Q: The target is a two-component response regulator from Cytophagales.

Target sequence: MATTFCKIVWLIDDDEVAIYIHEKIIHAQQFTEKVITYITIDESLASLQLATQSLNISFPDIIFLDMEMPGLDGWDFIAAFQNLPENVKEKCQLYMLSSSVDESDVQRARQFRDVCSFISKPLTTGVLQEIKASAASTRQ

Starting minibinder: MEEFFRRLEDRGFSEEDRRFIRRQIERAKRGDKKGLRFLKALYVLWREQLGKKDPELVRELERLIEEFQ

The predicted pose of the binder on its target:
């Protein structure tokens, strides 16, 4: 069993190309044991609820949330995440992903204290290393 | 083209990986910009991961991108 940084990463993104590339980067860095993907916000919210109950789905260590999705958007997910009990969220890091980062989205994100960072797509080796370094200094 | 996929198989890429990559190549051949975007993103990834181990595979991907641009 390879040594990994965490156990479970969620990728919430409807773009199969983005999912493929991000999964490869994440696994190449030995970042996590498991990547679970959700292609709609509805699906991800249903799983978030189940994971909070700790019954059939383990709560993720890290969530990479695409903000450009049809239907319910990433902000709906963030609002739901913020309403979860602190003891459930304590070890989970939520990151927002977007192909473009504009000032209005940055200002809006500041209203949600549970969002760790707003990252420009695509995920890179450097970003994953920064996440690993930040966790070592904060809650290891 | 079949030599490209044979090389992927020999390097241990799964059937699922090879099928996904083939689908994106076919999209790029049809002029679908999403297929070409994938190939360019894959090239960046492979340069980092395979650039020293299999430079010929990375170069072949580059040729495909140039062909479909």
């Amino acid at each position: 069993m390879a040594t990994t940084f965490c156990k479970i990463v969620w990728l919430i993104d409807d773009d199969e190309v983005a999912i493929y590339i991000h999964e490869k980067i994440i696994h190449a860095q030995q970042f996590t044991e498991k990547v679970i993907t959700y292609i709609t916000i509805d699906e991800s919210l249903a799983s978030l609820q189940l994971a909070t109950q700790s019954l059939n789905i383990s709560f993720p260590d890290i969530i990479f949330l695409d903000m450009e999705m049809p239907g319910l958007d990433g902000w709906d997910f963030i609002a739901a995440f913020q309403n979860l009990p602190e003891n459930v969220k304590e070890k989970c890091q939520l990151y927002m992903l977007s192909s473009s980062v504009d000032e209005s989205d940055v200002q809006r994100a500041r209203q949600f204290r549970d969002v760790c960072s707003f990252i420009s797509k695509p995920l890179t080796t450097g970003v994953l290393q920064e996440i690993k370094a930040s966790a070592a200094s904060t809650r290891q | 083209m079949e030599e490209f996929f044979r090389r992927l198989e020999d390097r241990g890429f799964s059937e699922e990986d090879r099928r996904f990559i083939r689908r994106q190549i076919e999209r790029a051949k049809r002029g679908d910009k999403k297929g070409l975007r994938f190939l360019k993103a894959l090239y960046v990834l492979w340069r980092e991961q395979l650039g020293k181990k299999d430079p010929e595979l990375v170069r072949e991907l580059e040729r495909l991108i140039e062909e479909f641009q």

All structures and binding effects here are computed predictions, not experimental measurements.

In the first trial, how would you characterise the binding outcome of methionine in place of the binder's Phe5?

A: Predicted binding improves, and this variant becomes the parent sequence. Position 5 lies in the first helix, and neither side chain keeps steady contact with the target, so the contacts do not explain the gain.

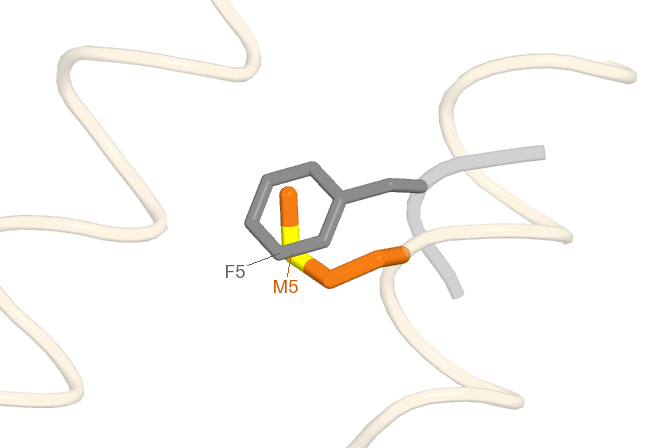
Methionine in place of Phe5, with old side chains gray, new ones orange and target residues blue, though none is near enough to draw here. Throughout, dashed lines are the polar contacts of just the one model drawn; a bond that most other predictions lack is treated as absent in the text.

Q: What verdict would you give arginine in place of the binder's Lys33?

A: Neutral: predicted binding is flat, and the parent sequence stays. The substitution preserves a positive charge in the third helix, where neither residue steadily touches the target.

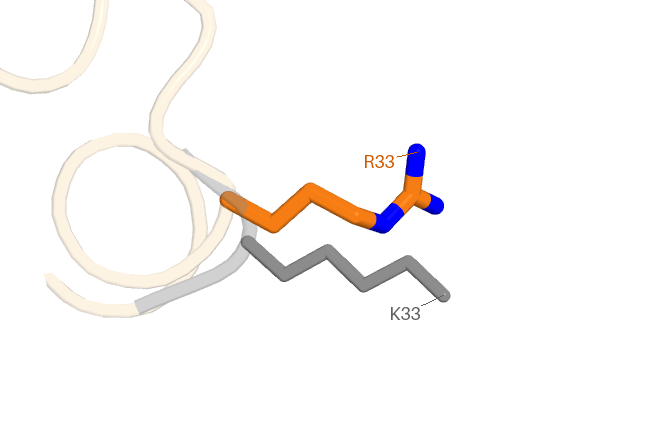
Arginine in place of Lys33, with no target residue close enough to draw.

Q: I only have budget for variants that improve binding. Does alanine in place of the binder's Val44 qualify?

A: It doesn't; predicted binding goes down, so valine stays. Neither residue has a lasting target contact. The smaller side chain might support the third helix's packing less well, but the interface offers no explanation.

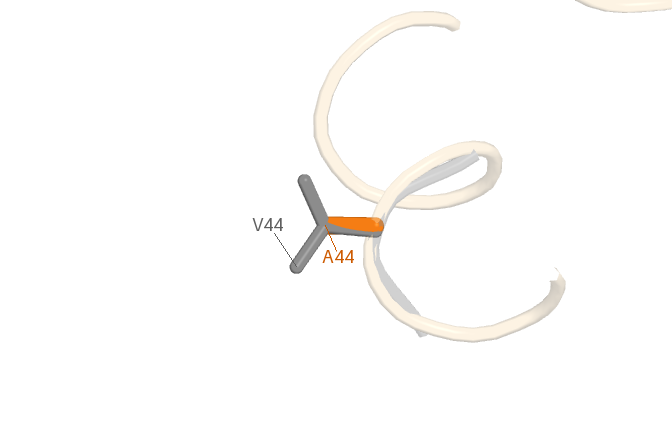
Alanine in place of Val44, with no target residue in range.

Q: Does tyrosine in place of the binder's Phe20 outperform the parent sequence?

A: No, it is predicted to underperform badly and is dropped. Phe20, in the second helix, rests against the target's Glu16 and Tyr20. The variant cannot be placed reliably, so why this parent sequence accommodates an added hydroxyl so poorly is unclear.

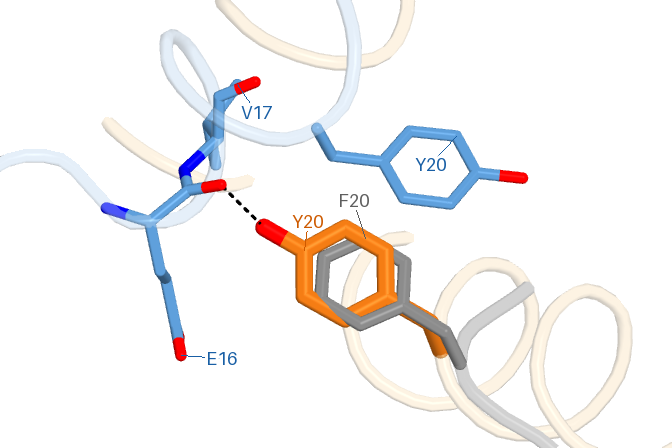
Tyrosine in place of Phe20, beside the target's Glu16, Val17 and Tyr20.

Q: Does tyrosine in place of the binder's Phe38 hurt or help?

A: It hurts predicted binding greatly and is not kept. From the third helix, Phe38 covers a largely hydrophobic patch formed by the target's Val17, Tyr20 and Ile21. The variant has no dependable pose. Burying a hydroxyl without a partner is costly, which may be the difficulty with these particular neighbours.

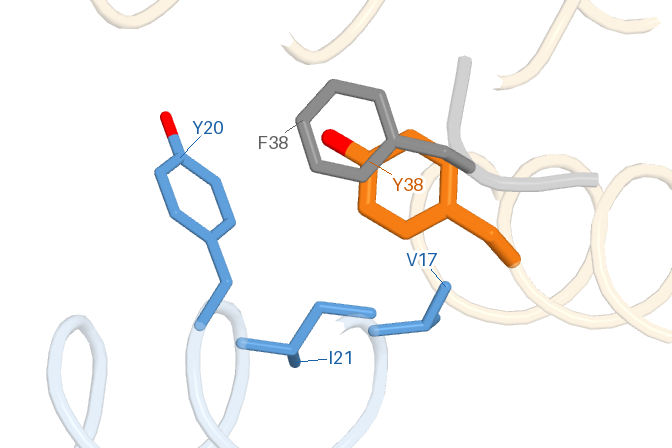
Tyrosine in place of Phe38, beside the target's Val17, Tyr20 and Ile21.

Q: How would you characterise methionine in place of that same Phe38?

A: Predicted binding is severely impaired, so phenylalanine stays. Methionine still meets the target's Val17 and Tyr20 but loses Ile21. A flexible chain probably covers this patch less fully than a broad ring, even though both are hydrophobic.

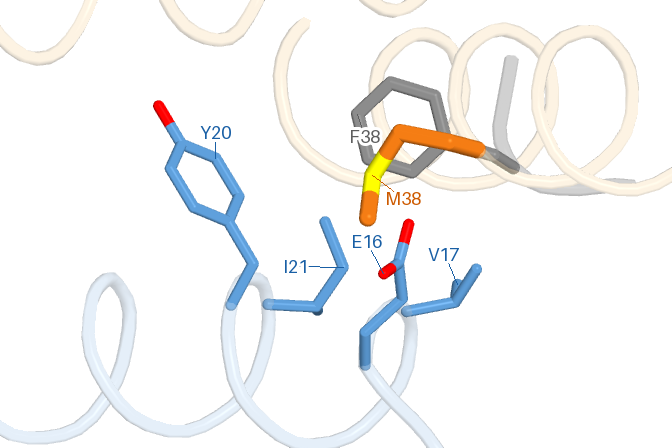
Methionine in place of Phe38, with the target's Glu16, Val17, Tyr20 and Ile21.

Q: What is your verdict on a trial with arginine in place of the binder's Lys34 and glutamine in place of its Glu48?

A: Unfavourable: predicted binding goes down, and neither is retained. Both sit in the third helix. Position 34 has no steady target contact either way, while glutamine, like glutamate, only grazes the target's Thr125. A negative charge is lost, but the contacts do not identify a cause.

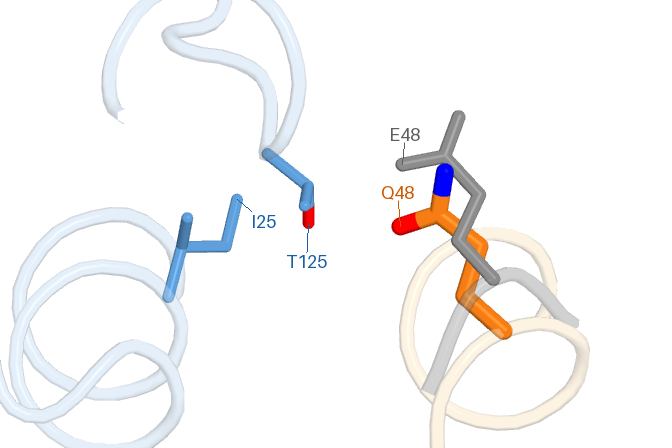
Glutamine in place of Glu48, near the target's Ile25 and Thr125.

Q: Does glutamate in place of the binder's Phe38 earn a place in my budget?

A: It doesn't; predicted binding falls steeply, and no reliable pose emerges. The ring lying against the target's Val17, Tyr20 and Ile21 gives way to a carboxylate, which is probably hard to strip of water against such a nonpolar surface.

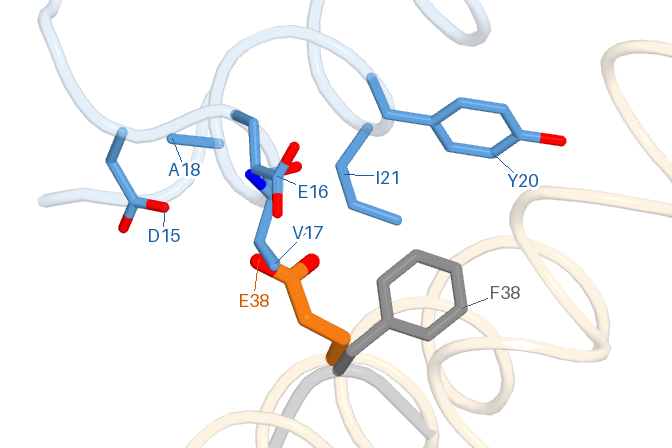
Glutamate in place of Phe38, laid onto the parent sequence's pose near the target's Val17, Tyr20 and Ile21.

Q: Does a binder with methionine in place of Gln24, methionine in place of Lys34 and tyrosine in place of Phe38 outperform the parent sequence?

A: Yes, it outperforms in the predictions and becomes the parent sequence. The pose shifts. In the second helix, Gln24 only skims the target's Glu16 and Val17, whereas Met24 settles on its Val17 and Tyr20. Met34 reaches the target's Ser99 and Lys121, where lysine has no steady contact. Tyr38 keeps the target's Val17 and Ile21, leaves its Tyr20 and adds Ala18 and Pro122.

Elsewhere, the binder's Arg27 switches its salt bridge from the target's Glu16 to Asp15. Binder Arg23 now touches target Val17, binder Arg37 hydrogen-bonds to the target's Ser99 backbone, and binder Ala41 leaves target Ile21.

Tyr38 alone fares badly, so its value appears to depend on its companions. Met24 may take over part of the patch while the tyrosine lies toward the target's loops, but no single substitution can claim the gain.

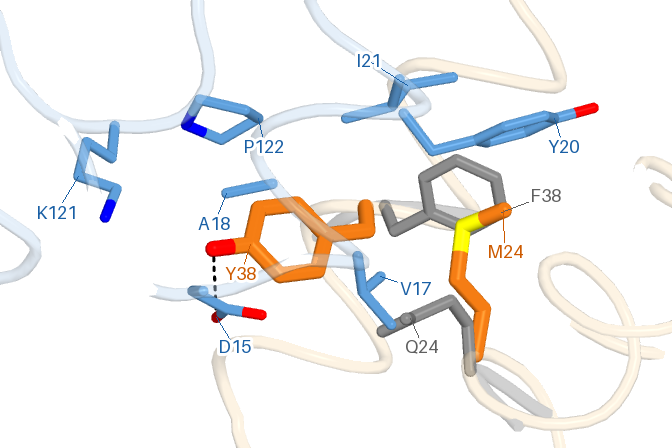
Tyrosine in place of Phe38 and methionine in place of Gln24, with the old binder laid onto the new pose near the target's Val17, Tyr20, Ile21 and Pro122.

Q: Does it hurt or help to give the binder phenylalanine in place of Ile21, tyrosine in place of Met34 and isoleucine in place of Tyr38?

A: It hurts predicted binding badly, and all are discarded. The binder's Ile21, in the second helix, only brushes the target's Tyr20, but Met34 and Tyr38 together span the target's hydrophobic patch and nearby loops. Branched isoleucine may lack the ring's reach, though with no trustworthy pose the blame cannot be assigned.

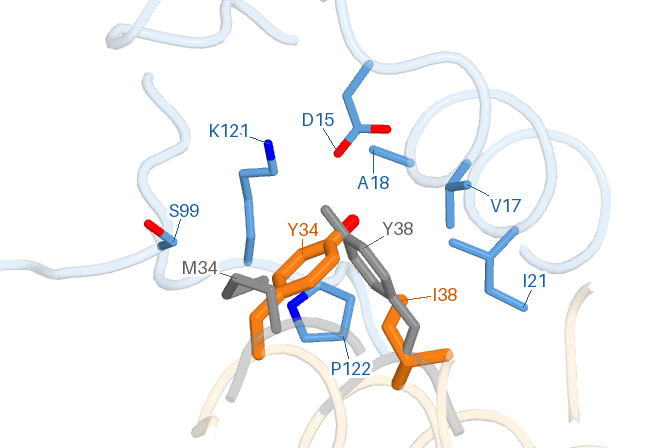
Isoleucine in place of Tyr38 and tyrosine in place of Met34, near the target's Val17, Ile21, Ser99, Lys121 and Pro122.

Q: How would you characterise lysine in place of the binder's Pro55?

A: Predicted binding is strongly impaired, so proline stays. Neither residue at this fourth-helix position steadily contacts the target, yet the second helix's contacts change. The binder's Asp17 stops packing against target Tyr20, which binder Glu16 now meets. Binder Phe20 trades target Glu16 for Ile21, and binder Arg23 leaves target Val17. Proline's rigidity may help position the helices, making the effect indirect.

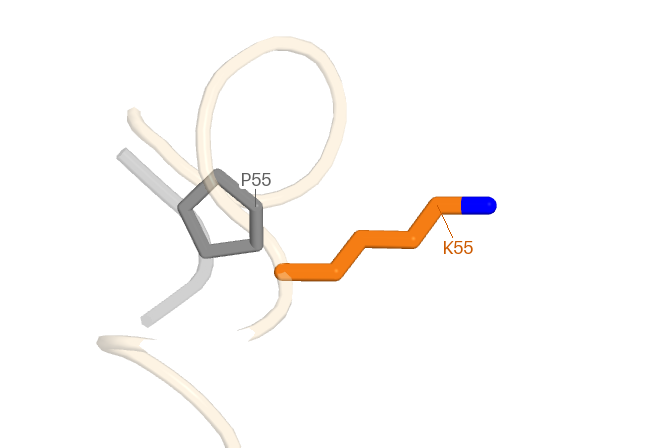
Lysine in place of Pro55, with no target residue near enough to show.

Q: What verdict goes to phenylalanine in place of the binder's Met24 with isoleucine in place of its Leu45?

A: Unfavourable: predicted binding drops, and the parent sequence stands. Phe24 adds the target's Ile21 to the Val17 and Tyr20 that methionine covers. In the third helix, Ile45 keeps leucine's contact with target Lys24 and adds Ile25 and Ala28, while binder Ala41 regains target Ile21. These added contacts do not account for the loss; the stiffer side chains may simply fit less comfortably.

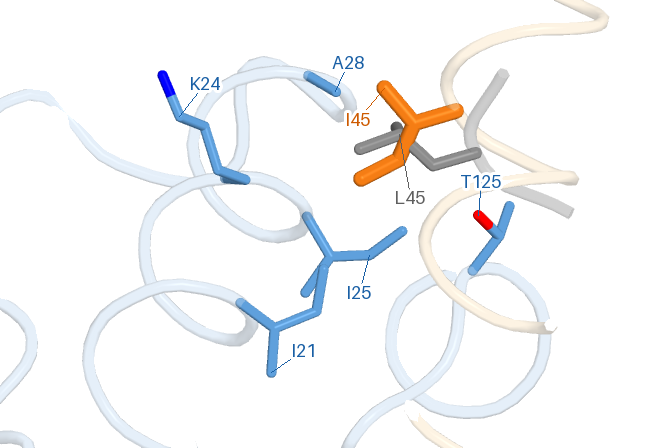
Isoleucine in place of Leu45, among the target's Ile21, Lys24, Ile25 and Ala28.

Q: Does a binder with asparagine in place of Arg19, methionine in place of Leu45 and phenylalanine in place of Gln49 qualify for my budget?

A: It doesn't; predicted binding goes far down. Position 19, in the second helix, has no steady target contact either way. Met45 leaves the target's Lys24 for Ile25 and Ala28, and Phe49 leans on that Ala28, which glutamine hardly reaches. The second helix's contacts rearrange just as with Lys55, so the new hydrophobic contacts may come at the expense of the central fit.

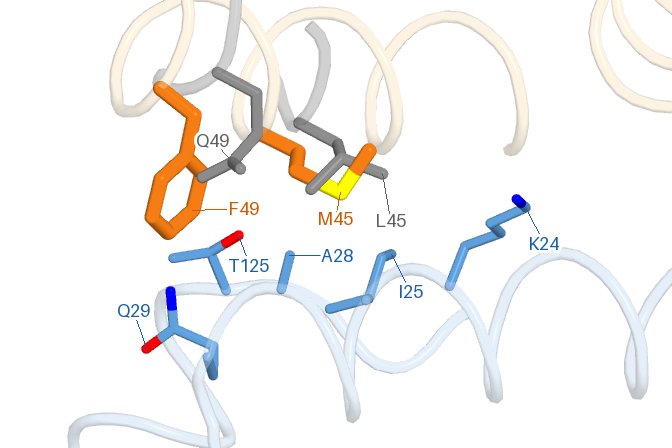
Methionine in place of Leu45 and phenylalanine in place of Gln49, near the target's Lys24, Ile25 and Ala28.

Q: Does tyrosine in place of the binder's Asp17, with tryptophan in place of its Phe20, outperform the parent sequence?

A: No, it falls far short in the predictions and has no reliable pose. Asp17, in the second helix, hydrogen-bonds to the target's Tyr20 and forms a salt bridge with its Lys24. Phe20 fits against the target's Glu16, Val17 and Tyr20. Two larger side chains may crowd this surface, but their effects cannot be separated.

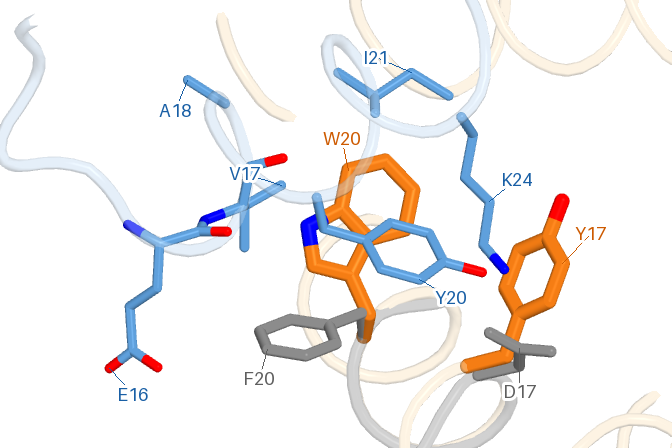
Tryptophan in place of Phe20 and tyrosine in place of Asp17, laid onto the parent sequence's pose by the target's Glu16, Val17, Tyr20 and Lys24.

Q: Is the binder hurt or helped by phenylalanine in place of Tyr38, methionine in place of Leu42 and leucine in place of Glu48?

A: Its predicted binding is badly hurt, and the parent sequence stays. Tyr38 and Leu42, both in the third helix, meet the target's Ile21, while Glu48 only grazes its Gln29 and Thr125. The variant cannot be placed with confidence. Phe38 may no longer suit the shifted pose, but either other substitution could be responsible.

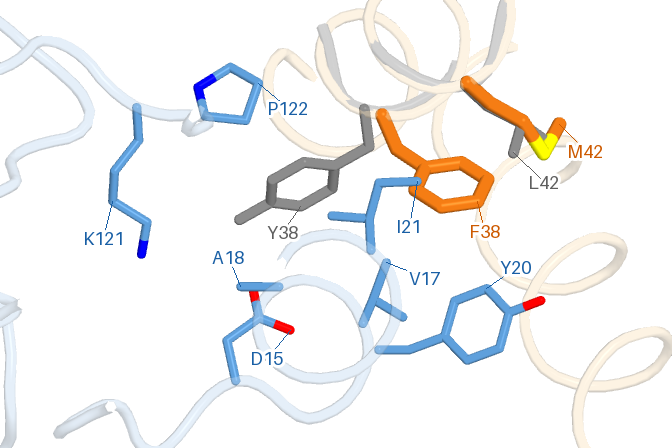
Phenylalanine in place of Tyr38 and methionine in place of Leu42, laid onto the parent sequence's pose near the target's Val17, Ile21 and Pro122.

Q: How would you characterise phenylalanine in place of the binder's Asp17 with proline in place of its Arg23?

A: Predicted binding is essentially unchanged, so the parent sequence stays. Phe17 gives up aspartate's bonds to the target's Tyr20 and Lys24. Pro23 still touches target Val17 but loses the salt bridge to target Glu16, and binder Phe20 leaves Val17. Neighbours appear to compensate: the binder's Glu16 hydrogen-bonds to target Tyr20, and its Arg19 pairs with target Glu16.

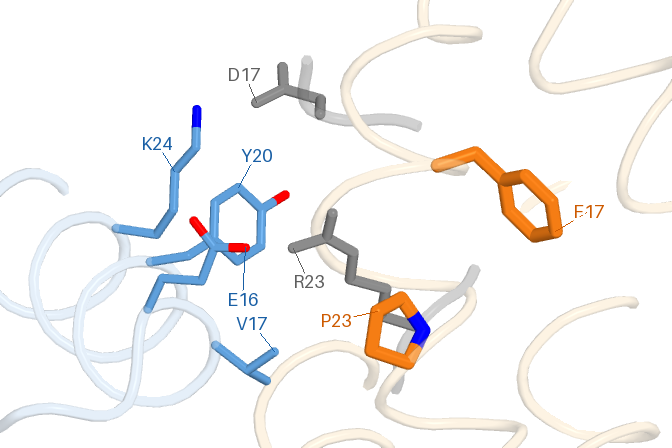
Proline in place of Arg23 and phenylalanine in place of Asp17, with the target's Glu16, Val17, Tyr20 and Lys24.

Q: What is your verdict on a binder with methionine in place of Asp17, methionine in place of Tyr38 and serine in place of Leu45?

A: Very unfavourable: predicted binding plunges, with no dependable pose, and nothing is kept. The trial removes the carboxylate that engages the target's Tyr20 and Lys24, the ring over its Ile21 and Pro122, and the leucine against its Lys24. Methionine at 38 also does poorly alone in an earlier parent sequence, making it a plausible contributor.

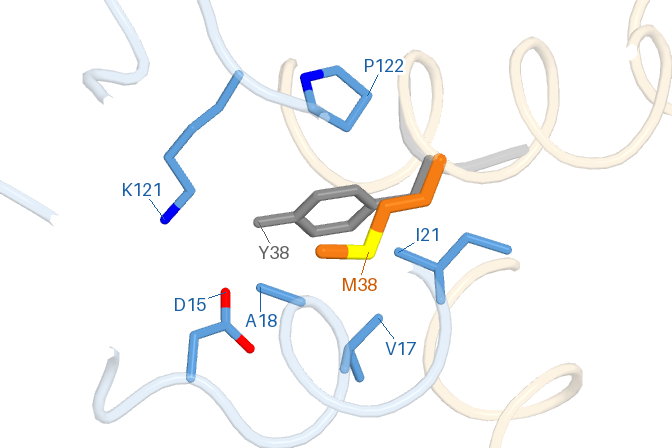
Methionine in place of Tyr38, laid onto the parent sequence's pose near the target's Val17, Ala18, Ile21 and Pro122.

Q: Does tyrosine in place of the binder's Phe20, with arginine in place of its Lys33, qualify for my budget?

A: It qualifies; predicted binding goes up, and this becomes the parent sequence. The tyrosine preserves the ring's packing against the target's Glu16, Val17 and Tyr20 and adds a hydrogen bond to that Glu16. Arg33 just brushes the target's Ser99 and Ser100, where lysine has no steady contact. Binder Met24 also reaches target Ile21, and binder Tyr38 hydrogen-bonds to target Lys121.

Tried singly in an earlier parent sequence, the tyrosine is strongly unfavourable and the arginine neutral. The shifted pose may now give the hydroxyl a partner, although neither substitution is isolated here.

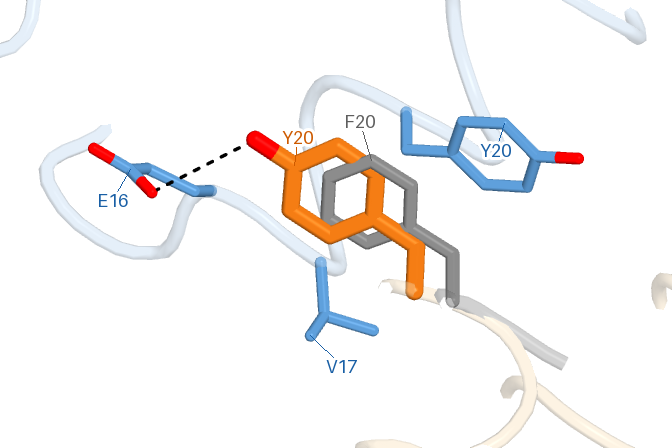
Tyrosine in place of Phe20, against the target's Glu16, Val17 and Tyr20.

Q: Does a binder with lysine in place of Asp17, lysine in place of Tyr20 and tyrosine in place of Met24 outperform the parent sequence?

A: No, it is predicted to do far worse, and its pose is unreliable. Lys17 puts a positive charge where aspartate pairs with the target's Lys24. Lys20 removes the ring that packs and hydrogen-bonds against target Glu16, and Tyr24 adds bulk where methionine fits target Val17, Tyr20 and Ile21. Repulsion, lost packing and crowding could all contribute.

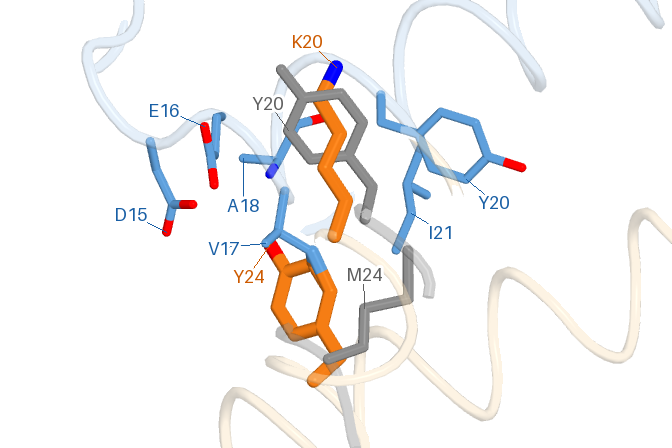
Lysine in place of Tyr20 and tyrosine in place of Met24, near the target's Glu16, Val17, Tyr20 and Ile21.

Q: Which design is best overall?

A: The parent sequence carrying Met5, Tyr20, Met24, Arg33, Met34 and Tyr38. Its modelled interface is confident, and it is predicted to bind far better than the starting minibinder.

Its sequence is: MEEFMRRLEDRGFSEEDRRYIRRMIERAKRGDRMGLRYLKALYVLWREQLGKKDPELVRELERLIEEFQ

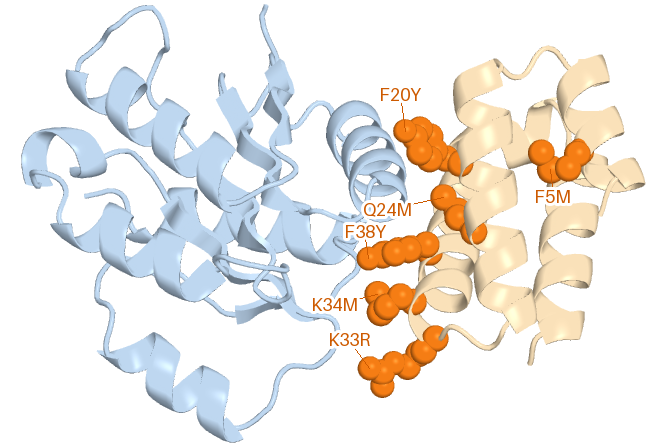
The whole final complex, with the target pale blue, the binder pale orange and side chains that differ from the start as orange spheres.

Q: What does this target want from a binder?

A: The predictions favour hydrophobic cover of the target's helical patch at Val17, Tyr20 and Ile21, supplied by binder rings at 20 and 38, flexible Met24 and Leu42. Tyrosine suits both ring positions in the shifted pose, hydrogen-bonding to the target's Glu16 and Lys121, but only alongside other substitutions. The binder's Met34, Arg37 and Ala41 extend the interface across the target's Ser99 and Ser120 to Pro122, while Leu45 lies against its Lys24.

At the rim, the favoured design matches charges: binder Asp17 with target Lys24, and binder Arg23 and Arg27 with target Glu16 and Asp15. The Asp17 and Arg23 pairings appear replaceable when neighbours step in.

The predictions argue against a negative charge or a non-aromatic side chain at binder position 38, and against replacing Val44 or Pro55 casually just because they lack target contacts. Combinations that add bulk at 20 or 24, or replace Leu45, also fare worse, even when they touch more of the target.